Mutating a nanobody against a Bradyrhizobium DUF6894 family protein

The surface covered by the binder combined one face of a helix, neighbouring strands and an acidic loop. Aliphatic and aromatic side chains lay among them, bordered by charged ones. The target was a DUF6894 family protein from Bradyrhizobium, and the binder was a nanobody (VHH). All structures and effects on binding described here came from computation, and none was measured.

Target sequence: MAFAGMPRYYFDIENGEPYRDEVGEDLTDDQAAWRTALRLSREIEDRLAPGGTWRVQVSNSRQVTVFKIEIKSEWVEVKPPH

Starting nanobody: QVQLVESGGGPVEAGGSLRLSCAASGRTDSIYVMAWFRQAPGKEREFLSVLILSSGRTSIADSVKGRFTMSRDPAKITVYLQMNGLKPEDTAVYYCAASSRLLGRFNPSEELYDDWGQGTQVTVSS

In silico complex, binder last:
Amino acid sequence: MAFAGMPRYYFDIENGEPYRDEVGEDLTDDQAAWRTALRLSREIEDRLAPGGTWRVQVSNSRQVTVFKIEIKSEWVEVKPPH
Amino acid sequence: QVQLVESGGGPVEAGGSLRLSCAASGRTDSIYVMAWFRQAPGKEREFLSVLILSSGRTSIADSVKGRFTMSRDPAKITVYLQMNGLKPEDTAVYYCAASSRLLGRFNPSEELYDDWGQGTQVTVSS
């Protein structure tokens, strides 16, 4: 008996306000889900401002987290010498 | 390089229904998501729904959940917005939008959408 469908992965994004992915995306395996997470991370980098933090959490249909990516930028204070 | 044409707007009585259509043409192979937005007079553009083109799966804004449904024609690049139980506060110009960006499905920000239709007016009378 053939397996039904492709595995479904969910991409939760946090940037101060959490976004829970209730839709998901059917992808062939964990490796495909990682590639999608990387593409998403690259889009986040294009929009990242100093002082921002983005988190991407990828889970499967059993609600098991398979990957996490965190992108953080910070303002760096210029300190006068002592 | 993507053209979007909305249709199906018009006057409707409160409690009624309308079905909006949006046909995409041009470089449609790059489209990841299509979405519906609306803008009432004097208000900011409001996100309503997004559809992942490859799967047909959708997400809908809480403000219209239970009344509005987004769908697609699996044979062509056309999406629909079925609007039921219409209220006077639903009066707005309804816009179709498309994006090649993955962020488009997660973030209701209009800035993530590069291609827009000209809009179709929906007017709900009491």

Residues were numbered sequentially along each chain, without an antibody numbering scheme. At the start, the binder's CDR3 made most of the contacts, with additions from Y32 in CDR1 and R57 in CDR2. Each variant was made from, and compared with, the best design so far, called the parent. Below, target residues are labelled as such, and all others belong to the binder.

1. L103→P, in CDR3, ranked worse than the parent. The leucine had packed against target L40, E43 and I44, and its backbone had hydrogen-bonded to target E43. The variant could not be placed reliably, so its contacts were unknown. Proline has no backbone NH to donate and less reach than leucine, and either difference could have contributed.

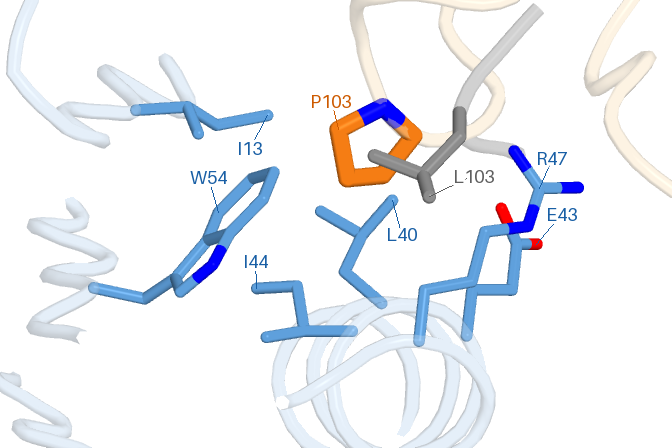
L103→P near target L40, E43 and I44, with the old side chain in gray, the new one in orange and target residues in blue. Throughout, dashed lines are the polar contacts of just the one model drawn; some don't hold up in repeat predictions, and the text doesn't count them.

2. Y32→L, in CDR1, was predicted to be neutral and was not kept. The tyrosine's hydrogen bond to target E25 disappeared, and the leucine only grazed target R39. Among other shifts, framework residue K65 gained a salt bridge to target E22, while D62 brought a like charge near the same residue. The lost hydrogen bond seemed either minor or compensated.

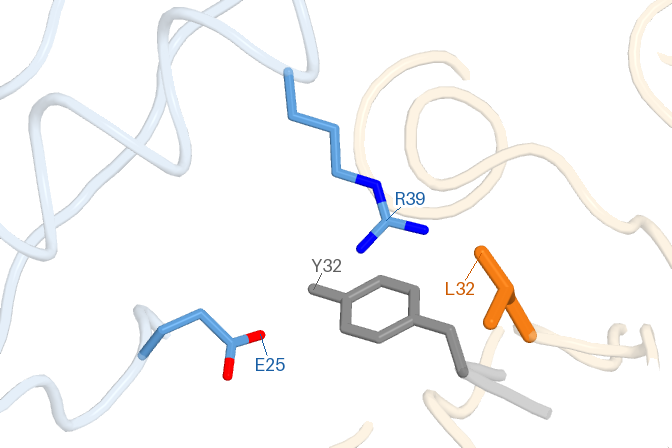
Y32→L, shown with target E25 and R39.

3. L102→D, in CDR3, underperformed severely in silico. L102 had rested on target R39, L40 and E43, with a backbone hydrogen bond to the last of these. No dependable complex emerged for the variant. Aspartate might have paired with the target arginine, but lost nonpolar packing and a carboxylate near target E43 probably outweighed any such attraction.

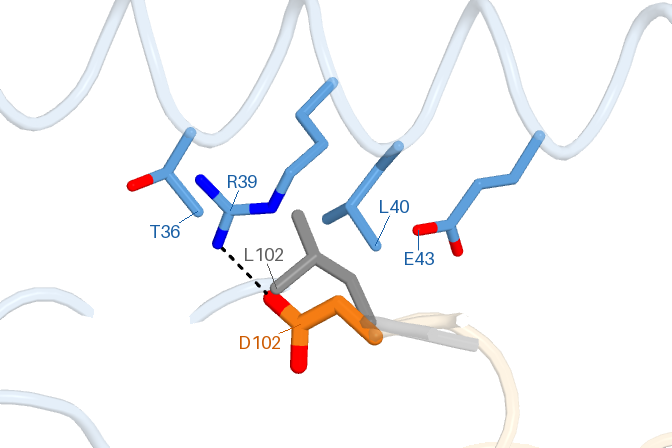
L102→D beside target T36, R39, L40 and E43.

4. R105→N, in CDR3, ranked far worse. The arginine had engaged the acidic loop through salt bridges to target D21 and E25 and a hydrogen bond to the backbone of target G24. With asparagine, the binding geometry was uncertain. The mutation removed both charge and bulk, so it did not show which loss mattered.

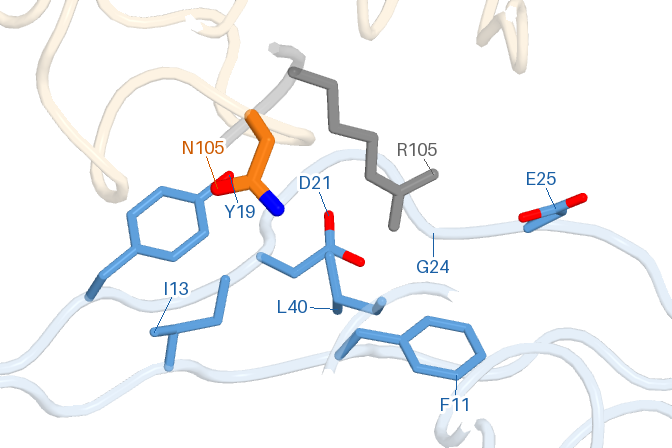
R105→N, with target residues including D21, G24 and E25.

5. R101→L, in CDR3, was predicted to be beneficial. The arginine had sat close to target R47, setting two positive charges side by side, whereas the leucine packed against target E43. The gain plausibly came from relieving that repulsion and covering the methylene groups of the glutamate, which offer nonpolar surface despite its charged tip. This variant became the parent.

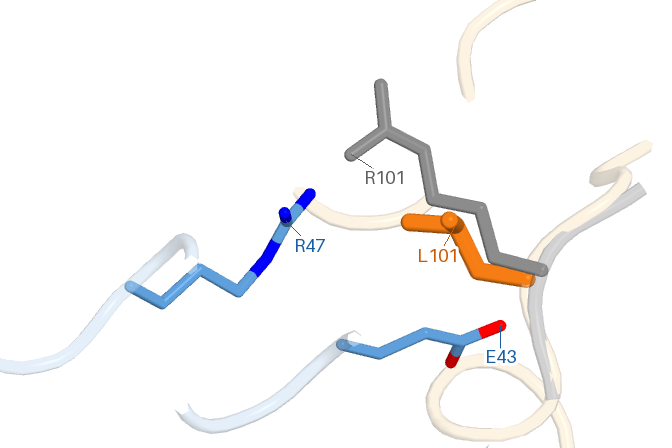
R101→L next to target E43 and R47.

6. N107→V, in CDR3, outperformed the new parent in silico. The asparagine had made no lasting contact, but valine settled against target I13 and Y19. Neighbouring P108 also came to rest on target Y19, although L102 stopped packing against target E43. A compact hydrophobic side chain appeared to recruit underused nonpolar surface. The mutation was carried forward alongside L101.

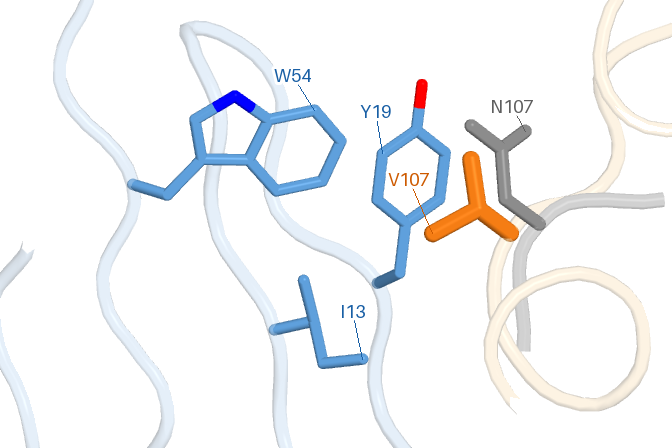
N107→V with target I13, Y19 and W54.

7. F106→M, in CDR3, ranked level with the parent, which was retained. Methionine preserved the ring's packing against target F11, I13 and L40, but lost that with target D21. Elsewhere, R57 and L102 gained contacts while L103 and R105 gave some up. A flexible nonpolar chain could apparently stand in for an aromatic ring here.

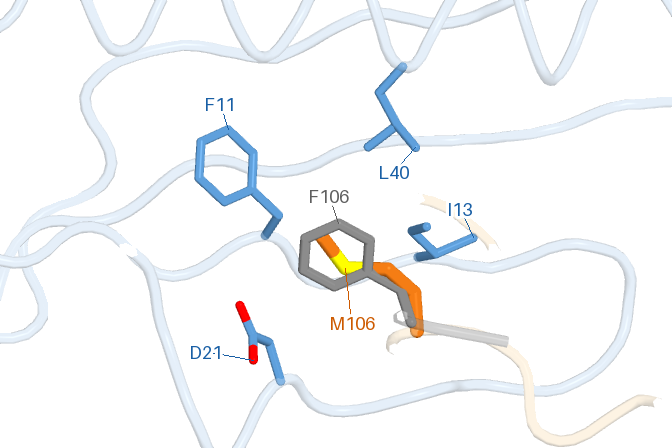
F106→M among target F11, I13, D21 and L40.

8. L102→R was expected to give a weaker binder. The backbone hydrogen bond to target E43 survived, as did packing against target R39, but the latter now brought like charges together. Both positions 102 and 103 lost contact with target L40, and R105 lost its salt bridge to target E25. Since both charge signs had fared poorly, position 102 seemed to prefer a nonpolar side chain.

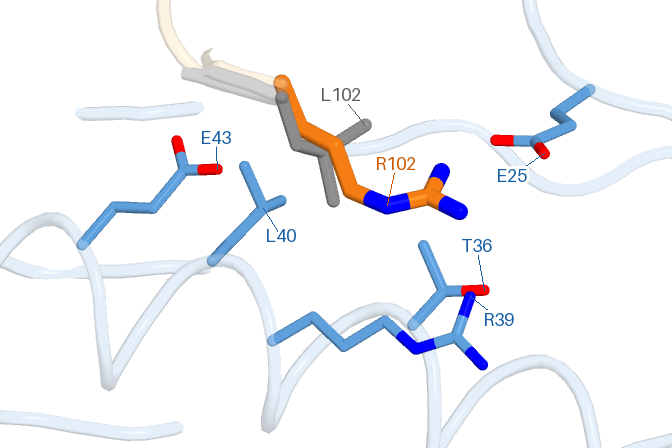
L102→R, shown with target E25, R39, L40 and E43.

9. Y32→K + L101→F + V107→S ranked far below the parent. In CDR1, a marginal contact with target E25 gave way to no consistent contact. F101 packed against target E43 as leucine had, while S107 only brushed target I13, Y19 and W54. Weakened packing at 107 was the clearest structural change, but this variant alone could not apportion the decline.

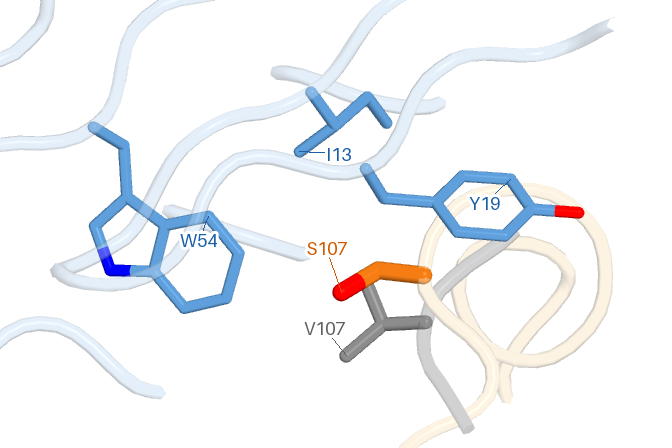
V107→S, one mutation of the combination, near target I13, Y19 and W54.

10. V107→S alone was predicted to be deleterious. Serine held no stable contact where valine had covered target I13 and Y19, and P108 also lost its packing against target Y19. New contacts from R57, S100 and L102 did not make up the difference. The result supported a hydrophobic role for position 107. The decline was smaller than in variant 9, suggesting that one or both of the other mutations there had added a cost.

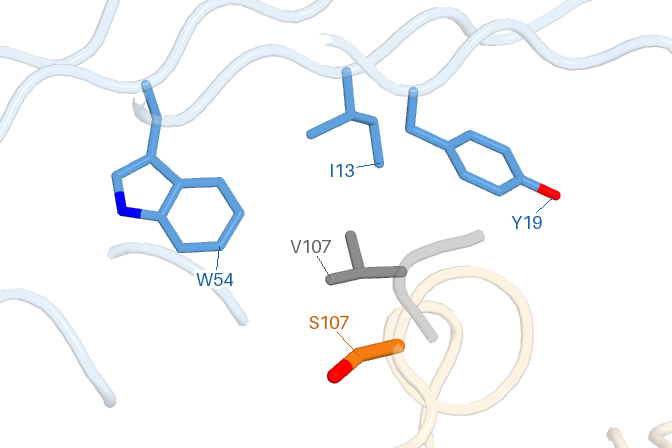
V107→S as a single mutation, with target I13, Y19 and W54.

11. S100→A, in CDR3, made no appreciable difference to the ranking and was not adopted. Serine and alanine each lay at the edge of contact with target R39 and E43, and the other contacts were unchanged. The hydroxyl therefore seemed to contribute little.

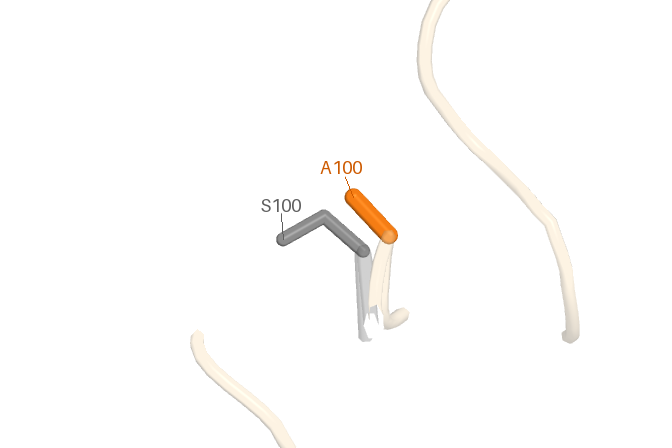
S100→A, with no target residue near enough to be drawn.

12. L103→R was expected to yield a much weaker binder. In this parent, leucine lay against target L40, I44 and W54. Arginine kept the contact with target I44 and hydrogen-bonded to target E43, but lost target L40 and W54 and placed its charge near target R47. The packing of P108 and L112 and a salt bridge from R57 to target D26 were also lost. A cation probably suited neither the hydrophobic patch nor its positive rim.

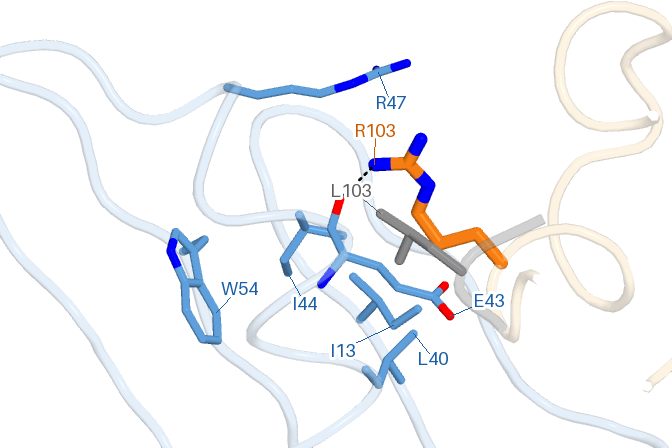
L103→R among target L40, E43, I44, R47 and W54.

13. F106→I was predicted to be neutral, so phenylalanine stayed. Isoleucine contacted target I13, D21 and L40 but no longer reached target F11, and L103 lost its contact with target W54. As with methionine, the site appeared to accept a differently shaped hydrophobic side chain.

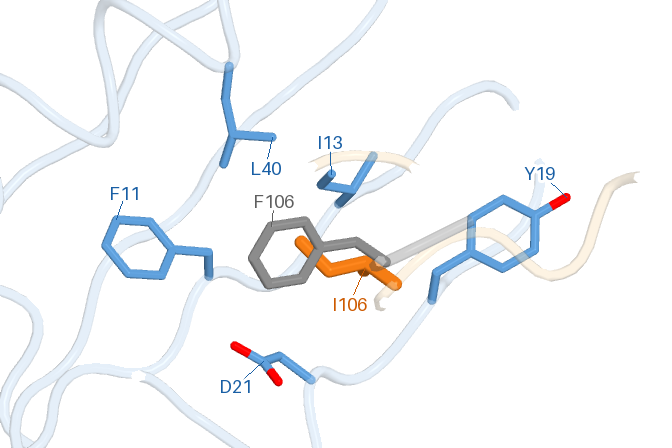
F106→I with target F11, I13, Y19, D21 and L40.

14. S100→Y ranked about the same as the parent and was set aside. Serine had skimmed target R39 and E43, and the much larger tyrosine found no persistent partner. E111 gained a backbone hydrogen bond to target R47 without evident benefit. Tolerance of both alanine and tyrosine suggested that the side chain at 100 lay largely outside the interface.

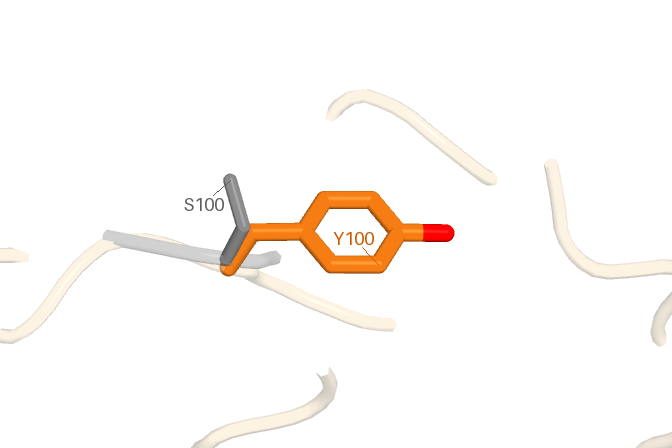
S100→Y, with no target residue within drawing distance.

15. I52→R + T58→L + P108→V, spanning CDR2 and CDR3, underperformed by a wide margin in silico. R52 replaced a faint contact with a salt bridge to target E25 and a hydrogen bond to the backbone of target G24. However, L58 lost threonine's light touch on target V23, V108 barely reached target Y19 where proline had packed, and R105 lost its salt bridge to target D21. The two arginines may have competed at the acidic loop, or removing proline may have loosened CDR3, but no mutation was isolated.

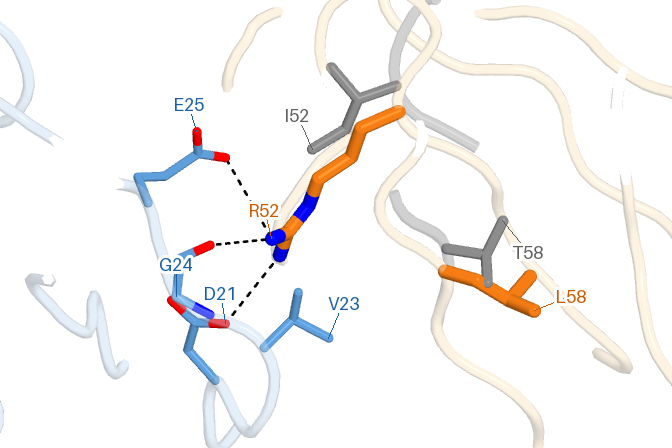
I52→R + T58→L near target D21, V23, G24 and E25.

16. S100→R + L101→N + R105→L, all in CDR3, was predicted to be strongly deleterious. In the parent, S100 was peripheral, L101 leaned on target E43, and R105 paired with target D21 and E25. The variant gave no trustworthy placement, so there were no new contacts to explain the result. Changing the contacts with the helix and the loop at once may have been too disruptive.

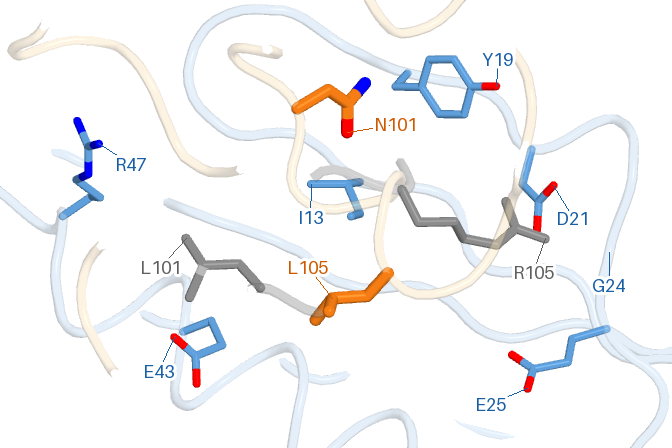
R105→L + L101→N, with target residues including D21, E25, E43 and R47.

17. S100→I + L101→F + L102→S ranked far worse. I100 stayed clear of the target, and F101 maintained the packing against target E43. S102 kept the backbone hydrogen bond to that glutamate and added another hydrogen bond, but leucine's packing against target R39 and L40 was gone. That loss fitted the earlier results at 102. However, L101→F had also been part of variant 9 and could not be excluded as a cause.

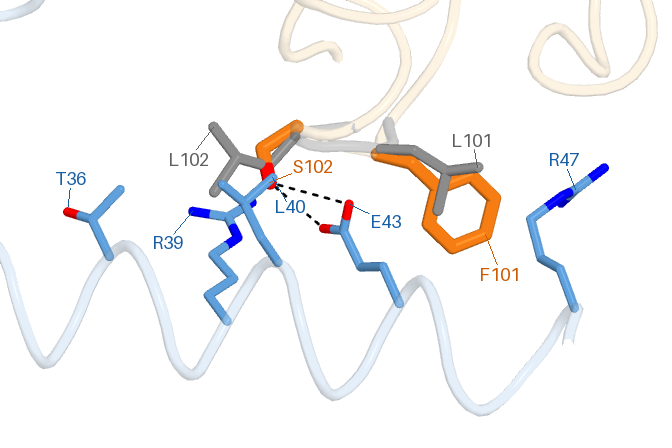
L102→S + L101→F beside target R39, L40, E43 and R47.

18. T58→A + R105→Y + F106→Y was expected to be a stronger binder and became the parent. A58, like threonine, hardly touched target V23, and Y106 retained the packing against target F11, I13, D21 and L40. Y105 gave up the arginine's salt bridges and hydrogen bond for a glancing contact with target V23. Elsewhere, Y32 now packed against target R39 and R57 against target E25, while R57 lost its salt bridge to target D26 and D62 approached the like-charged target E22. These contacts did not clearly explain the gain, and no single mutation could be credited. A positive charge at 105 was evidently dispensable in this combination.

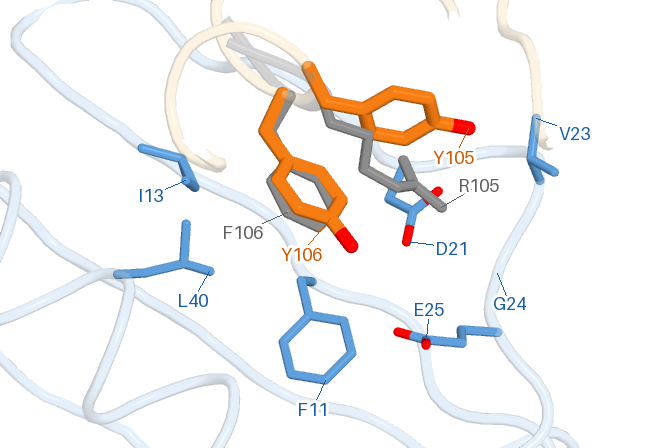
F106→Y + R105→Y with target F11, I13, D21, V23, E25 and L40.

19. Y106→S greatly underperformed its parent in silico. Tyrosine had spanned target F11, I13, D21 and L40, whereas serine reached only target I13. Y32 traded its packing against target R39 for a hydrogen bond to target E25, and R57 lost contacts with the acidic loop. Given the earlier tolerance of methionine and isoleucine, the likely cause was loss of nonpolar bulk more than loss of aromaticity.

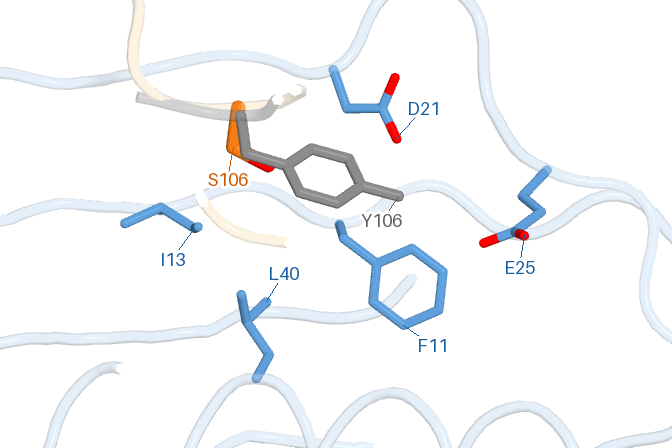
Y106→S among target F11, I13, D21, E25 and L40.

The best design overall was variant 18, which carried T58→A + R101→L + R105→Y + F106→Y + N107→V relative to the starting nanobody. It ranked far better than the start, and its interface was predicted with confidence.

Final nanobody: QVQLVESGGGPVEAGGSLRLSCAASGRTDSIYVMAWFRQAPGKEREFLSVLILSSGRASIADSVKGRFTMSRDPAKITVYLQMNGLKPEDTAVYYCAASSLLLGYYVPSEELYDDWGQGTQVTVSS

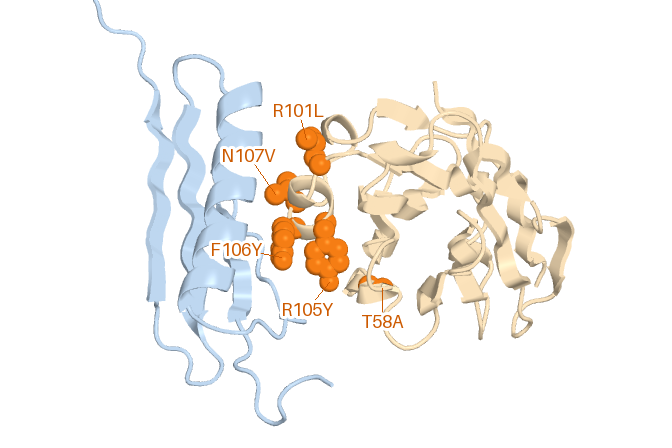
The whole final complex, with the target in pale blue, the binder in pale orange and the side chains that differ from the start as orange spheres.

Against this target, the predictions favored a largely hydrophobic CDR3 laid across the helix and the adjoining nonpolar surface. Leucine was preferred at 102, against target R39 and L40, and at 103, against target L40, I44 and W54, with both backbones hydrogen-bonded to target E43. Position 106 called for a sizeable, mostly nonpolar side chain over target I13 and L40: phenylalanine, methionine and isoleucine were comparable, and tyrosine served in the best design. Leucine at 101, against target E43, and valine at 107, against target I13 and Y19, were each predicted to help as single mutations.

Around this core, the final model placed P108 on target Y19, E111 and L112 at target R47, and Y32 on target R39. R57 and K65 formed salt bridges to target E25 and E22, respectively, although neither was tested by mutation. Position 100 tolerated both a small and a large side chain. At 105, arginine or tyrosine was compatible with a good ranking, the latter tried only together with A58 and Y106, while asparagine was not.

The predictions disfavored either charge at 102, proline at 103, serine at 106 or 107, and arginine placed beside target R39 or R47. Added hydrogen bonds or salt bridges did not rescue the variants that gave up hydrophobic side chains at the core positions.